The target is the tRNA threonylcarbamoyladenosine biosynthesis protein TsaE from Bacillota.

Target sequence: MIKIISNSEKETFDIGVQIGKTLKPNDIVACFGQLGSGKTVLTKGIASAFNINTVNSPTFTLLNEYKGSIDIYHFDAYRITQGDWFSCGFDEYLFNDGICIIEWAENIQDVLPDGAIKVTISECGTGDYNSRQIAIEGATL

Starting nanobody, numbered sequentially along the chain: QVQLQESGGGLVQAGGSLRLSCAASGSSVSKYIVTWYRQAPGKQREWVATMYSSGSTIYASSVEGRFTLSRDNAKNTVYLQMNSLKPEDTAVYYCNLGNRYGRYWGQGTQVTVSS

Modelled complex:
């Protein structure tokens, strides 16, 4: 497990870039953290490593697909159950030669495949609203 | 190269049982997430049940309590036990193995439940 302190959106984005450089086809990034923690900023950083600069939150679409040097499937699990994950067919995107990035992975954590990279963004507990702890399991930066 | 063979389909009366098999060769089935899907004529493919490499299982609400997944590592096979079958269960059933190295599909096996 790697723990990094981020003091800004720029730093969160840059940590995302570092993560993105480690990713290979069929890798899964599962993002955990509360509303406003920086999950989408982190995702923008990850996607930029693949020359994708058009990332938007998939809150309403549940899934956005971005074409780049490797395709990225970007999910928002905020409004879905584990059953919905399967009934929507989202499990079929796993292991299909793209990279999957899942925001709000808390809602599907018990059905994540082994080997998913888990990224948790949390407050530092100091009252500094710009600081976050970013914990990374399953990747080495 | 991983290959899959589904078997065990057939014609059965409502209320009956069938056991489907998904036999793998070329790699151990325990290294994969194993998922059963089904597709009725004119309908989209529907998720049925999933077994993780850990042995943990999850089922679609339409089959929960009636269908049971099991795995026999010595035979390199995953089974779908289907009890209390209904005409709505009529479909071609497909086994899928997936992990970070790829996804593999079988050819499907027909299940027909008559009233």
């Amino acid at each position: 497990m790697i723990k990094i302190i981020s003091n800004s959106e720029k730093e969160t984005f840059d940590i995302g870039v570092q993560i993105g450089k480690t990713l290979k086809p069929n890798d899964i990034v599962a993002c955990f953290g509360q509303l406003g923690s920086g999950k989408t900023v982190l995702t923008k950083g990850i996607a930029s490593a693949f020359n994708i600069n058009t990332v938007n939150s998939p809150t309403f679409t549940l899934l956005n697909e971005y074409k780049g040097s490797i395709d990225i499937y970007h999910f928002d699990a905020y409004r879905i159950t584990q059953g919905d994950w399967f009934s929507c067919g989202f499990d079929e995107y796993l292991f299909n030669d793209g990279i999957c990035i899942i925001e709000w992975a808390e809602n599907i954590q018990d059905v994540l495949p082994d080997g998913a990279i888990k990224v948790t963004i949390s407050e530092c507990g100091t009252g500094d609203y710009n600081s976050r702890q970013i914990a990374i399991e399953g990747a080495t930066l | 190269q991983v290959q899959l063979q589904e078997s065990g389909g057939g014609l059965v009366q409502a209320g009956g049982s069938l056991r489907l098999s998904c036999a793998a060769s070329g790699s151990s089935v325990s290294k994969y997430i194993v998922t059963w899907y089904r597709q009725a004529p004119g309908k989209q493919r529907e998720w049925v049940a999933t077994m993780y490499s850990s042995g943990s299982t999850i089922y679609a609400s339409s089959v929960e309590g009636r269908f049971t997944l099991s795995r026999d590592n010595a035979k390199n096979t995953v089974y779908l036990q289907m009890n209390s079958l209904k005409p709505e269960d009529t479909a071609v059933y497909y086994c899928n193995l997936g992990n970070r190295y790829g996804r593999y599909w079988g050819q499907g096996t027909q299940v027909t439940v008559s009233s």

All structures and binding effects described here are computed predictions, not laboratory measurements.

## Variant 1: positions 35 and 58

The binder substitutions T35→E and I58→L are together predicted to be strongly deleterious. In the parent sequence, T35 of CDR1 grazes target D91, and I58 of CDR2 rests against target F86. The variant cannot be placed reliably on the target. A glutamate near D91 may be repelled, although the leucine could also contribute.

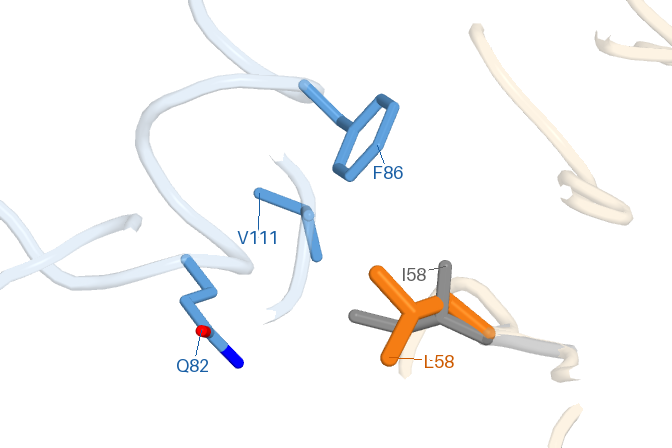
I58→L near target Q82, F86 and V111, with the variant laid onto the earlier pose (old side chain gray, new orange, target residues blue). Dashes in these pictures mark polar contacts in a single prediction; only those that persist from model to model count as bonds in the text.

## Variant 2: positions 52 and 102

Pairing Y52→V with G102→R is also predicted to be strongly deleterious. Binder Y52, in CDR2, lies against target V111 and hydrogen-bonds to its backbone, while G102 in CDR3 only brushes target N26 and F95. No dependable complex emerges. Valine lacks the tyrosine's reach and hydroxyl, and arginine may crowd the space around the glycine.

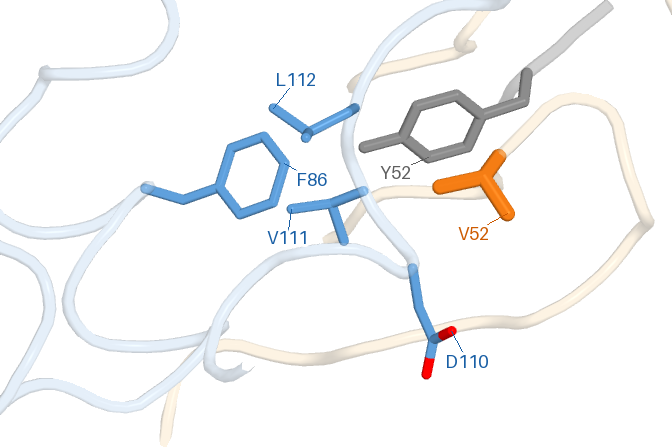
Y52→V with target F86, D110, V111 and L112.

## Variant 3: positions 28 and 103

For S28→D with R103→S, the prediction is strongly deleterious, and the binding mode becomes uncertain. Binder S28 in CDR1 has no lasting contact with the target. R103 in CDR3, however, hydrogen-bonds to the backbone of target D91 and L94 and leans on F95, making its loss the likelier cause.

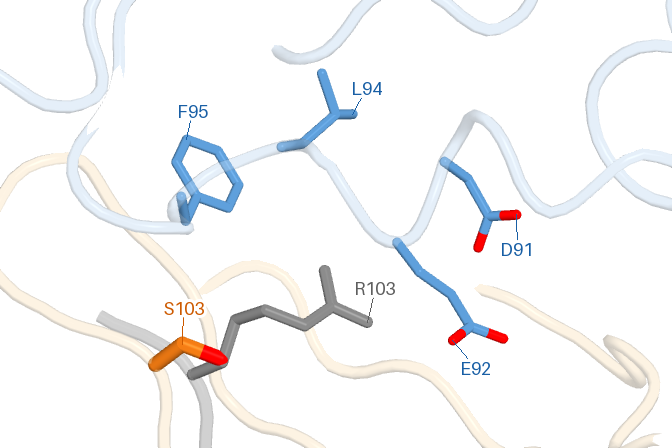
R103→S with target D91, E92, L94 and F95.

## Variant 4: positions 100 and 103

R100→H and R103→Y are jointly predicted to be strongly deleterious, leaving no credible placement. Binder R100, in CDR3, forms a salt bridge with target D27 and a backbone hydrogen bond with N26. Replacing both arginines removes two positive charges from an acidic surface, and neither ring is likely to reproduce their polar contacts.

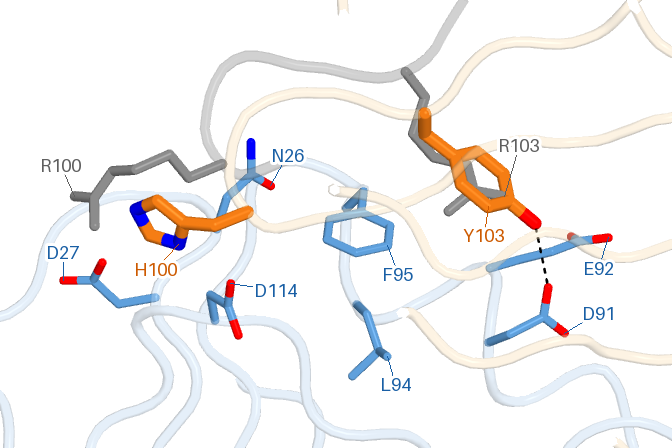
R100→H and R103→Y with target N26, D27, D91, E92, L94, F95 and D114.

## Variant 5: positions 33 and 52

The combination of I33→R and Y52→W is predicted to be deleterious. Binder I33, in CDR1, originally sits against target F95 and P113. The nanobody now adopts another pose, with R33 forming salt bridges to target D91 and E92. W52 contacts target L94, F95 and P113 and hydrogen-bonds to the D91 backbone. These gains apparently do not repay the loss of the original arrangement.

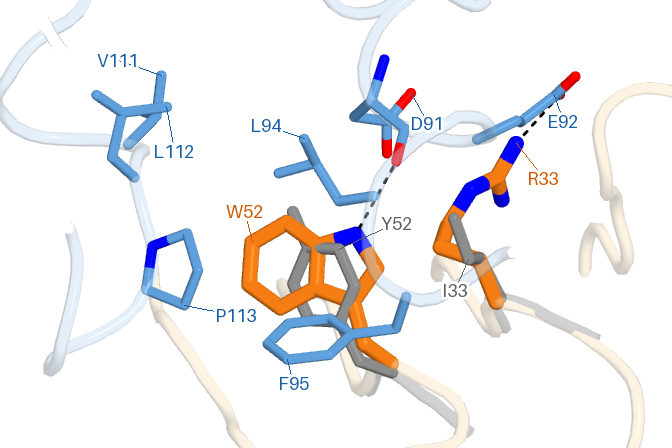
Y52→W and I33→R with target D91, E92, L94, F95, V111, L112 and P113, the old binder laid onto the new pose.

## Variant 6: positions 98 and 100

G98→Q with R100→N is predicted to be deleterious. Binder G98, in CDR3, scarcely reaches target F95, whereas Q98 lies against it and hydrogen-bonds to the V111 backbone. N100 gives up target N26 and D27 for P113, D114 and G115. As the pose shifts, binder I33 trades target F95 and P113 for V111, and framework Y37 loses its packing against target E92. New contacts elsewhere evidently do not compensate.

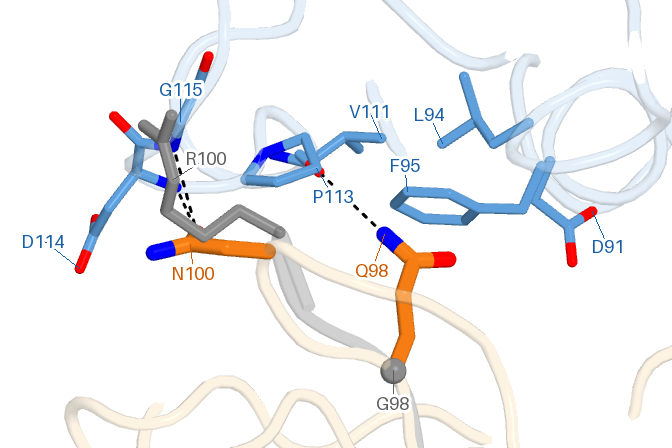
R100→N and G98→Q with target D91, L94, F95, V111, P113, D114 and G115, the old binder laid onto the new pose.

## Variant 7: positions 33 and 98

Together, I33→L and G98→A are predicted to be beneficial. Binder L33 keeps the isoleucine's contacts with target F95 and P113, and A98 turns a marginal approach to F95 into nonpolar packing. A methyl group plausibly fills a small gap, though the two effects cannot be separated. This variant becomes the parent sequence.

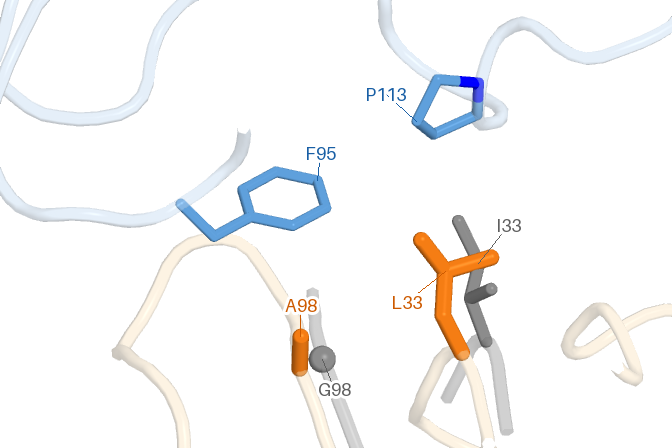
I33→L and G98→A with target F95 and P113.

## Variant 8: position 50

On its own, T50→A is predicted to be strongly deleterious. Binder T50, in CDR2, makes only glancing contact with target F86, and alanine makes no stable contact. Binder L33 also loses its hold on target F95 and P113, which suggests that the threonine supports neighboring parts of the binding surface.

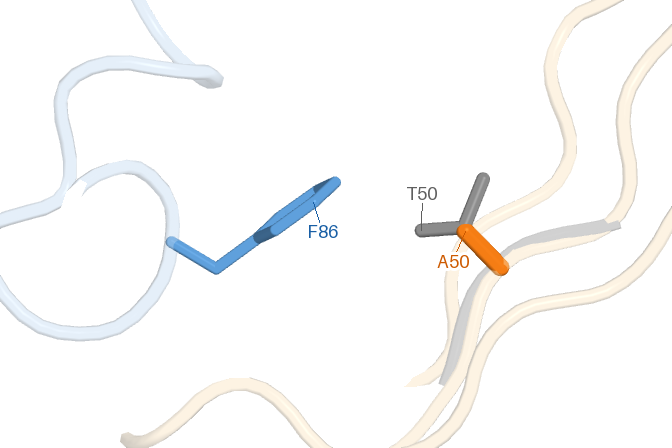
T50→A with target F86.

## Variant 9: position 103

R103→S, this time alone, is predicted to be strongly deleterious. In the current parent sequence, the arginine hydrogen-bonds to the backbone of target D91 and L94 and lies along E92. Without it, no reliable complex is modelled. Serine is probably too short to reach those backbone groups, and it offers no complementary charge.

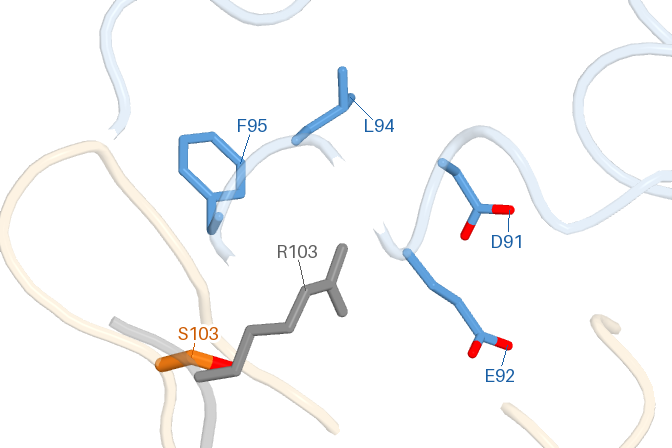
R103→S with target D91, E92, L94 and F95.

## Variant 10: position 56

The single substitution S56→W is predicted to be beneficial. Binder S56, in CDR2, has no persistent partner, but tryptophan reaches target V111. Its broad ring probably buries more of a nonpolar side chain that binder Y52 already touches. W56 joins L33 and A98 in the parent sequence.

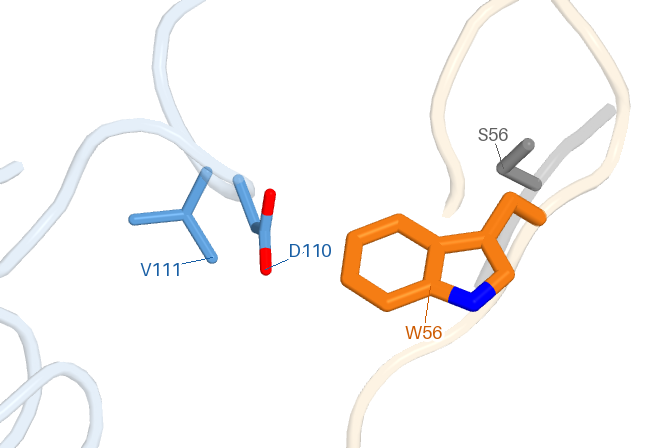
S56→W with target D110 and V111.

## Variant 11: positions 52 and 53

Y52→M with S53→G is predicted to be deleterious. Binder M52 still touches target V111 but loses the hydrogen bond to its backbone, and G53 gives up the serine's slight contact with target D114. Binder T50 and I58 gain contacts with target F86 and Q82, respectively, while A98 loses target F95. The missing hydroxyl or a more flexible CDR2 could be responsible.

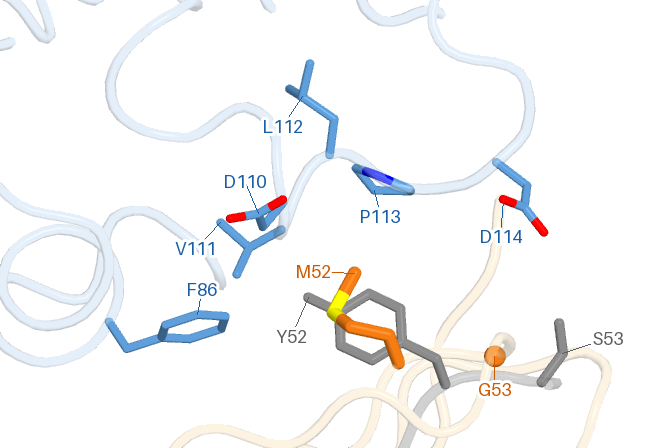
Y52→M and S53→G with target F86, D110, V111, L112, P113 and D114.

## Variant 12: positions 52 and 98

The prediction for Y52→F plus A98→L is strongly deleterious. The binder takes a different pose, in which F52 meets target D110 and V111 without the tyrosine's hydrogen bond. L98 still contacts target F95. Either the lost hydroxyl or the extra bulk at position 98 might displace the nanobody.

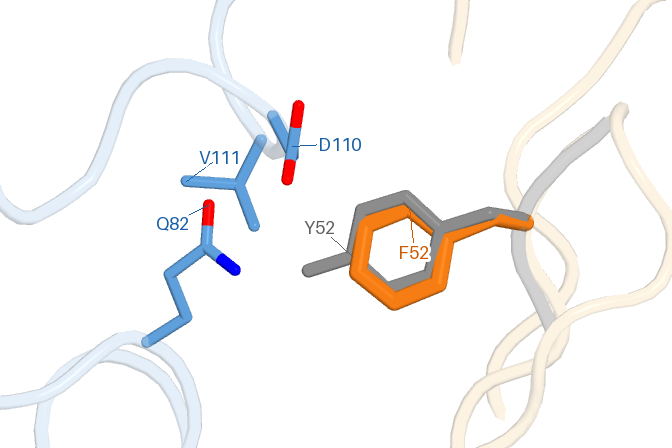
Y52→F with target Q82, D110 and V111, the old binder laid onto the new pose.

## Variant 13: positions 58 and 101

I58→Y and Y101→S together are predicted to be beneficial. Where binder I58 touches only target F86, Y58 spans Q82, F86 and V111 and hydrogen-bonds to the G83 backbone. Position 101, in CDR3, only skims target N26 with either side chain. Binder R103 gains packing against target F95, which R100 loses, and a hydrogen bond to the E92 backbone. The new tyrosine's mix of ring and hydroxyl is the likelier source of improvement, but it is not tested alone. Both substitutions enter the parent sequence.

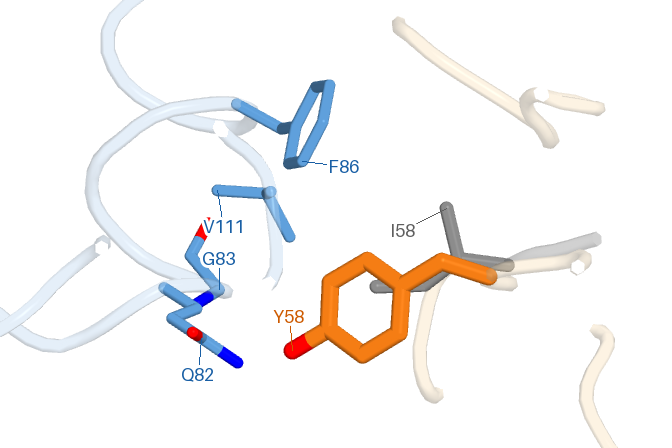
I58→Y with target Q82, G83, F86 and V111.

## Variant 14: position 98

By itself, A98→Y is predicted to be strongly deleterious. Tyrosine contacts target F95, as alanine does, but binder R103 loses both F95 and its hydrogen bond to the target E92 backbone. The ring appears to crowd out the arginine, consistent with the unfavorable predictions for the variants carrying glutamine or leucine here.

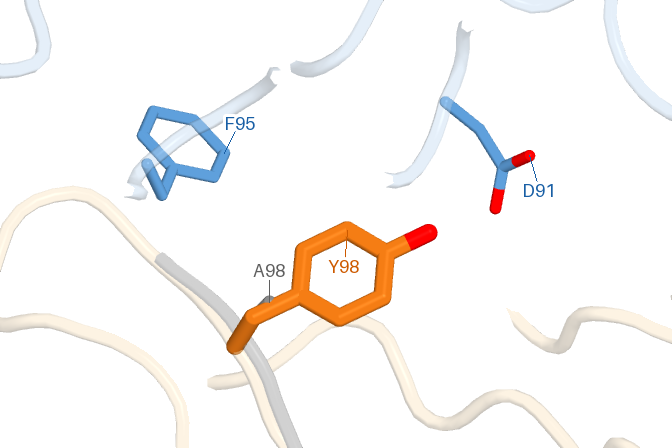
A98→Y with target D91 and F95.

## Variant 15: positions 33 and 58

Combining L33→I with Y58→E is predicted to be strongly deleterious. Either residue at binder position 33 touches target P113. E58 retains target F86 and V111 but loses Q82 and the G83 hydrogen bond, and binder W56 parts from V111. A carboxylate probably suits this largely nonpolar patch poorly, although the return to isoleucine may share the cost.

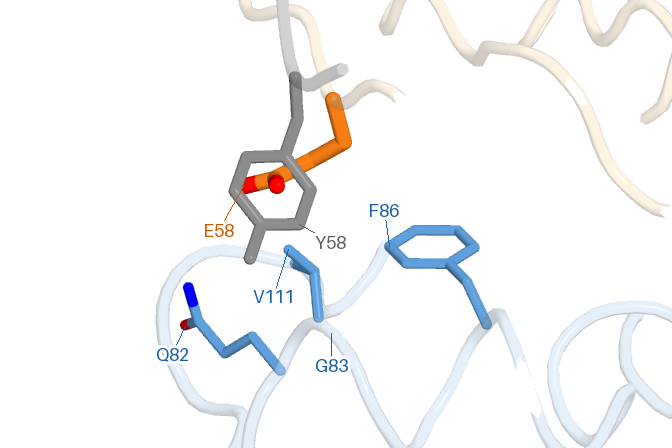
Y58→E with target Q82, G83, F86 and V111.

## Variant 16: positions 50 and 98

T50→H with A98→T is predicted to be strongly deleterious, and no trustworthy pose remains. In the parent sequence, binder T50 just reaches target F86 and A98 nestles against target F95. Both replacements are larger and may not fit, but their separate contributions are unknown.

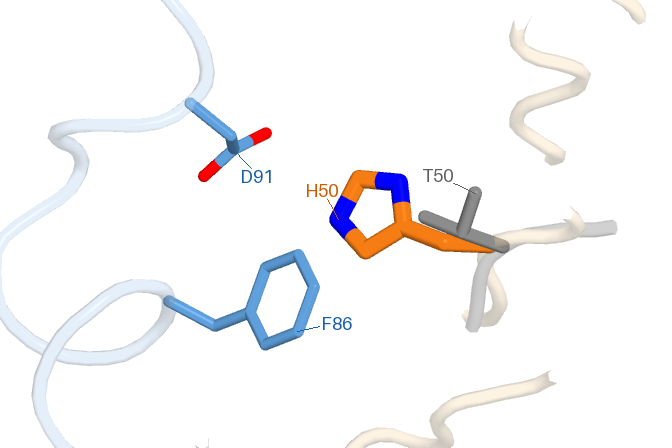
T50→H with target F86 and D91.

## What the target favors

Variant 13 is the best design overall. It carries I33→L, S56→W, I58→Y, G98→A and Y101→S, and is predicted to bind far better than the starting nanobody, with a confidently modelled interface.

Final sequence: QVQLQESGGGLVQAGGSLRLSCAASGSSVSKYLVTWYRQAPGKQREWVATMYSSGWTYYASSVEGRFTLSRDNAKNTVYLQMNSLKPEDTAVYYCNLANRSGRYWGQGTQVTVSS

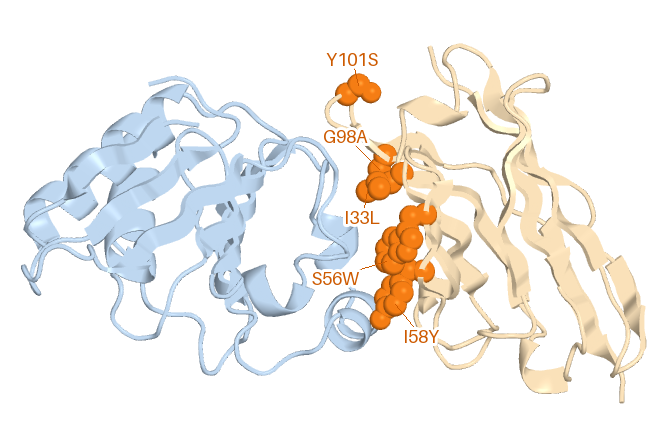
The final complex, with the target pale blue, the binder pale orange and side chains that differ from the start as orange spheres.

The predictions favor aromatic side chains over the target's F86 and V111 patch. Binder W47 and W56 supply nonpolar surface, while Y52 and Y58 also hydrogen-bond to the backbone at target V111 and G83. Beside target P113 and F95, they favor leucine at binder position 33 paired with a small alanine at 98.

The acidic parts of the target call for positive charges and hydrogen-bond donors. Binder R100 pairs with target D27, and R103 engages the backbone of target D91, E92 and L94. Binder R45, Y37 and S53, whose individual contributions are untested, meet target E92, D91 and D114, respectively.

The clearest changes to avoid, each predicted to be strongly deleterious alone, are shortening binder R103 to serine, trimming T50 to alanine and enlarging A98 to tyrosine. Paired substitutions also argue, less directly, against replacing Y52 or R100 and against glutamate at positions 35 or 58. Overall, the predictions favor adding nonpolar contact while preserving the existing pose and its polar anchors.